Researcher: How does a nanobody grip a surface where greasy side chains lie beside a helix rich in glutamates? That is the problem posed by cystatin cpi-1 from Brugia malayi.

The target is: REIRLSRATYNEDDEEIQEVAEKAMEQVNDQTRYRNLYKLVRVISAQTQVVAGIKYYLTILAAPTTCRKGAVGMNPMKCTIDSSKPTKQFKIEVWSAPWQNTFKVTLT

The starting nanobody is: EVQLVESGGGLVQPGGSLRLSCAASGFAVNKYYMGWFRQAPGQEREFVALISPRGNLADYSDSARGRFTISRDNAKNTVYLQMNSLKPEDTGVYFCAAIEIARIDGGRSRVYWGQGTQVTVSS

Predicted starting complex, target first:
Amino acid sequence: REIRLSRATYNEDDEEIQEVAEKAMEQVNDQTRYRNLYKLVRVISAQTQVVAGIKYYLTILAAPTTCRKGAVGMNPMKCTIDSSKPTKQFKIEVWSAPWQNTFKVTLT
Amino acid sequence: EVQLVESGGGLVQPGGSLRLSCAASGFAVNKYYMGWFRQAPGQEREFVALISPRGNLADYSDSARGRFTISRDNAKNTVYLQMNSLKPEDTGVYFCAAIEIARIDGGRSRVYWGQGTQVTVSS
Repeated sequence: REIRLSRATYNEDDEEIQEVAEKAMEQVNDQTRYRNLYKLVRVISAQTQVVAGIKYYLTILAAPTTCRKGAVGMNPMKCTIDSSKPTKQFKIEVWSAPWQNTFKVTLT
Repeated sequence: EVQLVESGGGLVQPGGSLRLSCAASGFAVNKYYMGWFRQAPGQEREFVALISPRGNLADYSDSARGRFTISRDNAKNTVYLQMNSLKPEDTGVYFCAAIEIARIDGGRSRVYWGQGTQVTVSS
């Protein structure tokens, strides 16, 4: 419909941004083919946009854990980062419209 | 206790204007995305407008764009919807909403609704 009007740059340590990035990791893990679960390390950059919902444009740093996908029931809070393996950056878009129960992650 | 109270609805002729207000109590609106939604008889509640916590980003449904303006006054804990060039199709109950950011703890994001204010556009 209308083109995106503007984005706002957020502080990467902002509570909203941290919460969204943490929640997004479930779908990042579901949409990638690594054998081990990845855990959020930090948000590198964040922008938001209001487009009939809230759209987030995030670059995140994540690290592999010692947990294999499927072994821990996808609960990364109980997983230890495997410091012997490299971290990875992911560029993601998150669209959130809570009034319709939508939270959708797209790797870009 | 969280409450949102809308006001400013009423009967207006096509082409007219109304300004809706949404006064919040029991919480500060400055941490929430705030929205306006409407519901016509027999229809589902539909999105009208959304504004970011700081007020620097806003968007509208296709039917509202160019005619309606959402704004906020965080010092007064109040959100507004200026409605211009009203059409019969704009008739419905207008609800203010406070939208909680995604929850890490696995709980659903919450939307706090007001009681609604009736807007009727009729010749």

Modeller: Every structure here is computed, and every statement about binding comes from a predicted interface, with nothing measured. Numbering is sequential along each chain, not by an antibody scheme. Initially, binder L50 in CDR2 rests against target V50, G53, I54 and W99, binder Y33 in CDR1 hydrogen-bonds to target Y10 and E16, and CDR3 runs from target P98 and W99 to the helix.

Researcher: In the first round, do I to V at position 101 and R to G at position 103 gain or lose affinity?

Modeller: Neither, as predicted. In CDR3, the smaller valine settles against target Y56, which isoleucine only grazes, while glycine gives up a faint contact with target K23. The starting design remains the template, the best so far, on which each round builds.

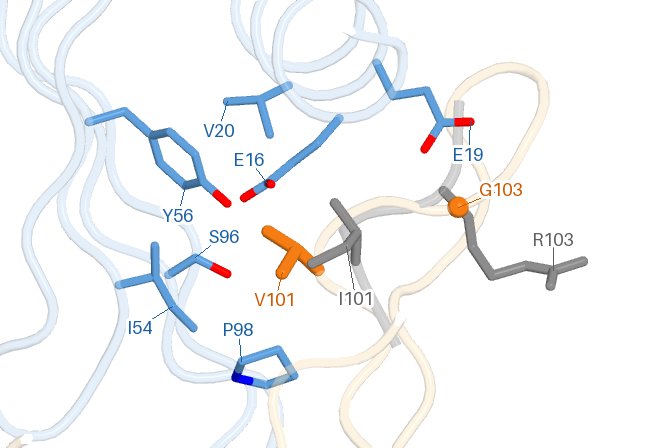
I to V at position 101 and R to G at position 103 near target E19, V20 and Y56, with old side chains gray, new ones orange and target residues blue. In every panel, a dashed line is a polar contact in that particular model; the description keeps to bonds found in a majority of the models.

Researcher: Sort I to V at position 101 with A to V at position 102: stronger, weaker or no change?

Modeller: No predicted change. Binder V101 again meets target Y56, and V102 adds target E19 to alanine's contact with V20, but binder I104 leaves target E22. The template stays.

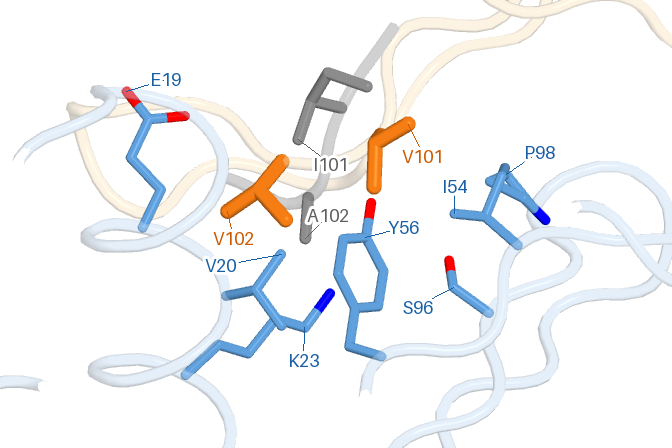
I to V at position 101 and A to V at position 102, with target E19, V20 and Y56.

Researcher: Up, down or flat: binding after I to D at position 104 and S to P at position 109?

Modeller: Flat in the prediction, so neither is kept. In CDR3, aspartate trades packing against target E19 and E22 for a backbone hydrogen bond to E19, and sits near the like-charged E15. Proline loses serine's contact with target P98. Gains and costs may cancel.

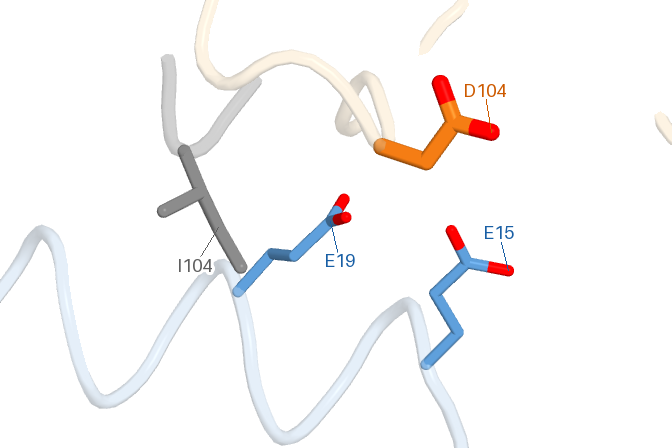
I to D at position 104 beside target E15 and E19, with the old binder laid onto the new pose.

Researcher: So if I introduce L to F at position 57 and I to R at position 101, does binding go down?

Modeller: Yes, it is predicted to drop, and the template stands. Binder L57 in CDR2 lies against target S6, A8 and V50, and I101 skims target E16, V20 and Y56. Extra bulk or charge may fit poorly, but the variant cannot be placed reliably, and neither substitution can be blamed alone.

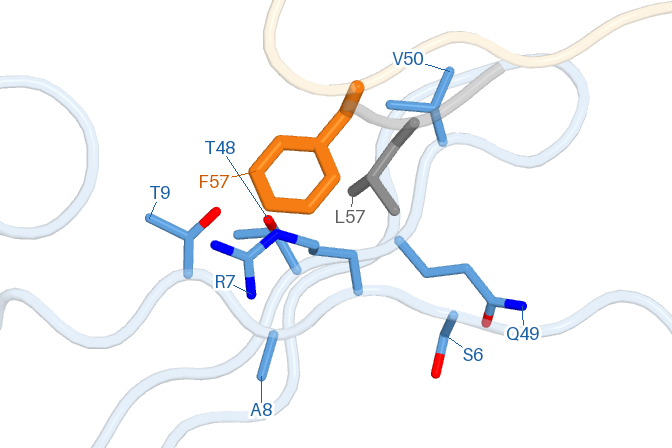
L to F at position 57, with target S6, A8 and V50.

Researcher: Verdict on E to R at position 100 with I to V at position 101?

Modeller: Beneficial, by prediction, and both enter the template. Binder E100 in CDR3 only brushes target P98, whereas arginine forms salt bridges with target E15 and E19. Valine nestles against target V20, I54 and Y56. Since valine brings no gain in its earlier pairings, a positive charge facing the acidic helix is the likelier cause, though arginine is not tested alone.

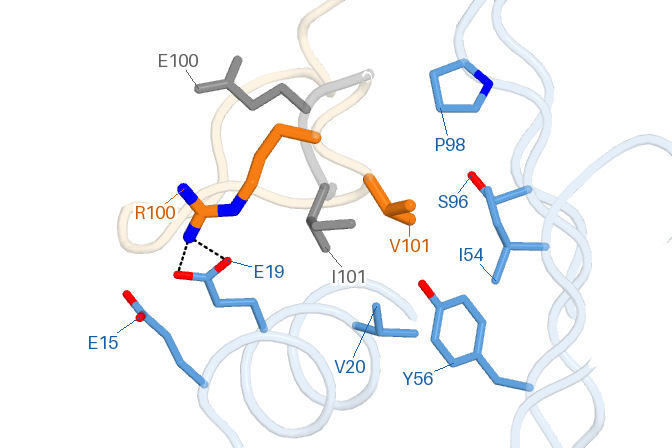
E to R at position 100 and I to V at position 101, with target E15, E19, V20 and Y56.

Researcher: Where does R to G at position 103 with S to P at position 109 stand against the template?

Modeller: Level in predicted binding, so neither is adopted. Position 103 swaps a glancing contact with target E19 for one with K23. Proline loses target P98, and binder I104 loses its hold on target E19, while the framework gains contacts with target R1 and E2.

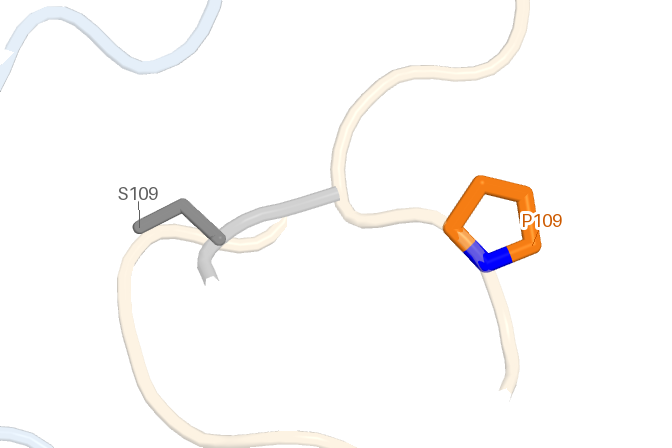
S to P at position 109, with the old binder laid onto the new pose and no target residue near enough to draw.

Researcher: Does A to V at position 58 lose or gain affinity?

Modeller: Neither is expected. Alanine in CDR2 hardly reaches target V50. Valine gains a backbone hydrogen bond to target R4, but neighbouring binder L57 exchanges target A8 for Q49. The contacts seem merely to rearrange, and the template keeps alanine.

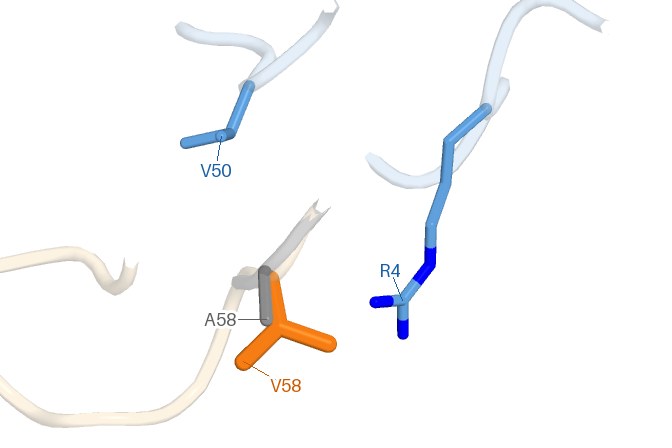
A to V at position 58, with target R4 and V50.

Researcher: Which bin for G to E at position 55 with R to G at position 108: stronger, weaker or no change?

Modeller: No change in modelled binding, or to the template. Position 55 in CDR2 has no lasting target contact either way, and R108 in CDR3 has only a light touch on target K23 to lose. Elsewhere, binder R54 gains a salt bridge with target D14, while binder L57 loses packing.

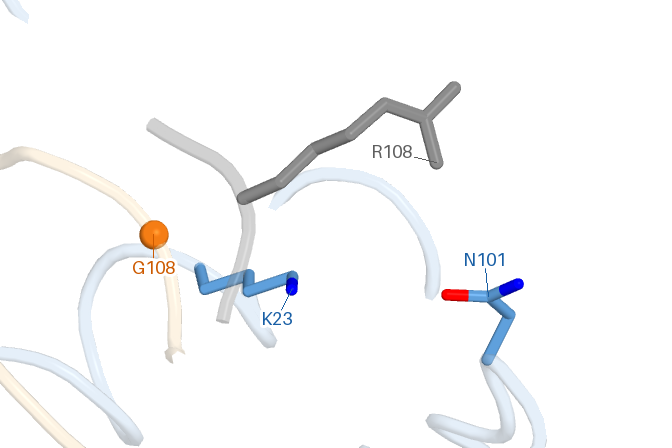
R to G at position 108, with target K23 and N101.

Researcher: Up, down or flat after L to W at position 50?

Modeller: Far down, the prediction says, so leucine stays. It fits against target V50, G53, I54 and W99, a hydrophobic patch that may have no room for an indole ring. That is an inference, as the tryptophan variant has no trustworthy pose.

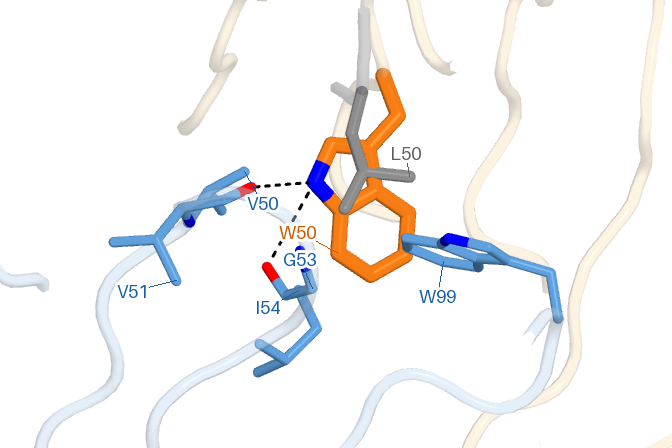
L to W at position 50, with target V50, G53, I54 and W99.

Researcher: If I introduce I to P at position 104 and S to P at position 109, does binding go down?

Modeller: No, predicted binding goes up, and both join the template. Binder P104 still lies against target E19 but loses isoleucine's backbone hydrogen bond there and its packing against E15. Position 109 lets go of target P98, while binder A102 gains target K23. These contacts do not explain the gain. Proline restricts the backbone, so the pair may steady a useful CDR3 shape.

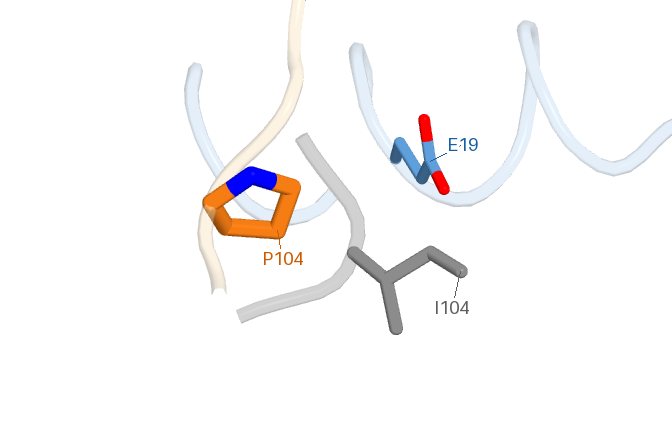
I to P at position 104 beside target E19, with the old binder laid onto the new pose.

Researcher: Verdict on D to Y at position 59?

Modeller: Detrimental, as computed. Aspartate in CDR2 touches target V50 and V51 and hydrogen-bonds to the backbone of A52. Tyrosine spreads across target L5, V50, V51 and A52 but lacks that bond, suggesting that broader packing cannot replace it. The template keeps aspartate.

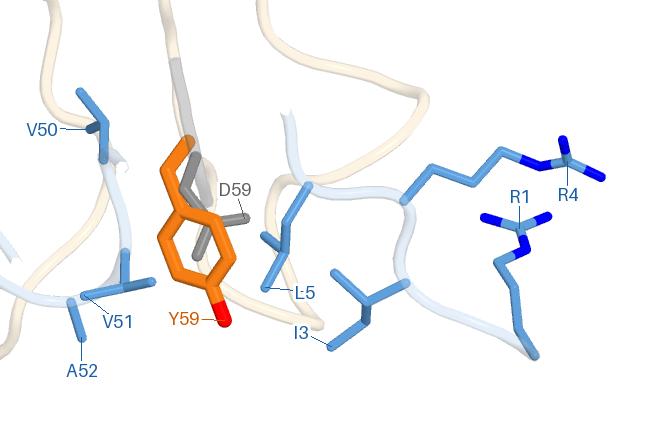
D to Y at position 59, with target L5, V50, V51 and A52.

Researcher: Where does L to E at position 50 with S to L at position 52 stand against the template?

Modeller: Far behind in predicted binding, so both are discarded. No dependable pose emerges. Binder S52 only skims target V50, whereas L50 covers the hydrophobic patch, where burying a charge would probably be costly. The leucine at 52 could also contribute.

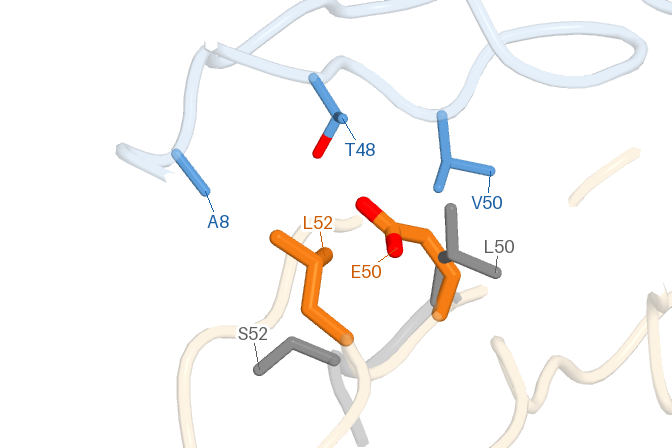
L to E at position 50 and S to L at position 52 near target A8, T48 and V50, with the old binder laid onto the new pose.

Researcher: Does R to G at position 103, by itself, lose or gain affinity?

Modeller: It gains a great deal of predicted affinity and becomes the template. Either residue only grazes target E19, and binder P104 loses its packing there, so contacts offer no explanation. The same substitution makes no difference in its earlier pairings. Perhaps glycine permits a backbone turn that matters only with proline next door.

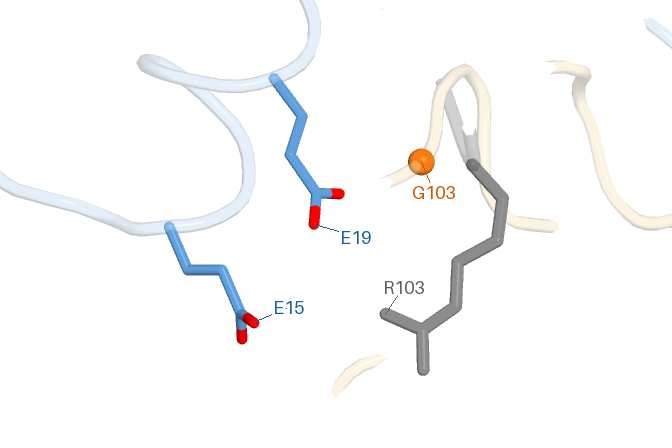
R to G at position 103, with target E15 and E19.

Researcher: Sort G to R at position 103 with G to E at position 107: stronger, weaker or no change?

Modeller: Weaker, by prediction, and the template holds. Position 103 still only brushes target E19, and glutamate loses glycine's faint contact with target K23. Elsewhere in CDR3, binder V101 and P109 lose target S96 and P98 respectively. The previous round points to the restored arginine, leaving glutamate's effect uncertain.

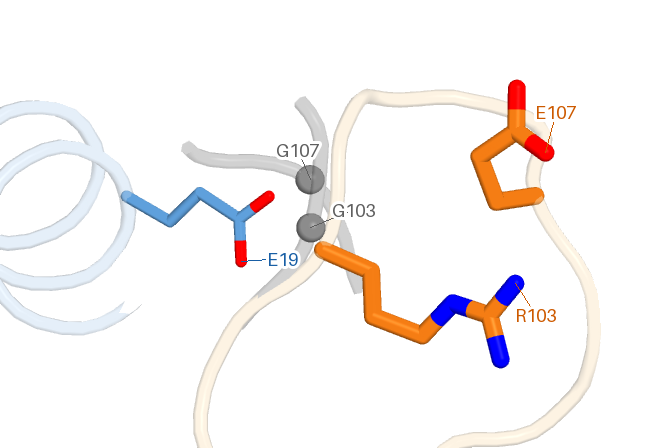
G to R at position 103 and G to E at position 107, with target E19.

Researcher: Which design is best overall?

Modeller: The current template, carrying R100, V101, G103, P104 and P109. It is predicted to bind far better than the start, with a confidently modelled interface.

Its sequence is: EVQLVESGGGLVQPGGSLRLSCAASGFAVNKYYMGWFRQAPGQEREFVALISPRGNLADYSDSARGRFTISRDNAKNTVYLQMNSLKPEDTGVYFCAAIRVAGPDGGRPRVYWGQGTQVTVSS

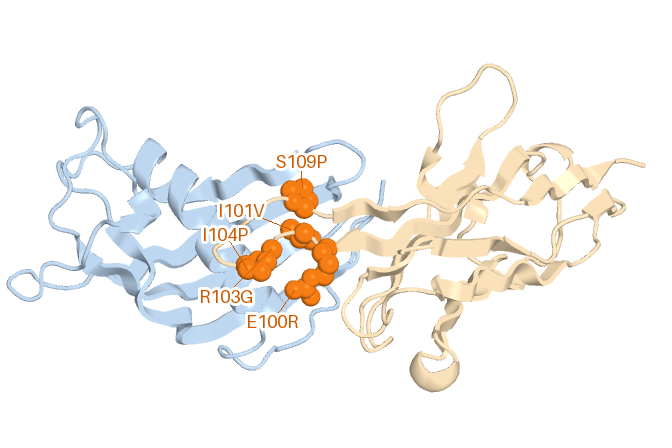
The whole final complex, with the target pale blue, the binder pale orange and side chains that differ from the start as orange spheres.

Researcher: What does this target want from a binder?

Modeller: The predictions favor moderately sized hydrophobic side chains on the greasy surface: binder L50 against target V50, I54 and W99, L57 against target A8 and V50, and V101 against target V20, I54 and Y56. Binder F37, I99 and W113 also surround target W99, and binder Y33 hydrogen-bonds to target E16, though these positions go untested.

At the polar edges, they favor binder D59 bonding to the backbone of target A52, and a positive R100 facing target E19. Within CDR3, they favor G103 together with P104 and P109, possibly for loop shape. They disfavor tryptophan at binder position 50, tyrosine at 59 and arginine at 103 beside proline. Glutamate at 50 with leucine at 52, and phenylalanine at 57 with arginine at 101, are disfavored as pairs.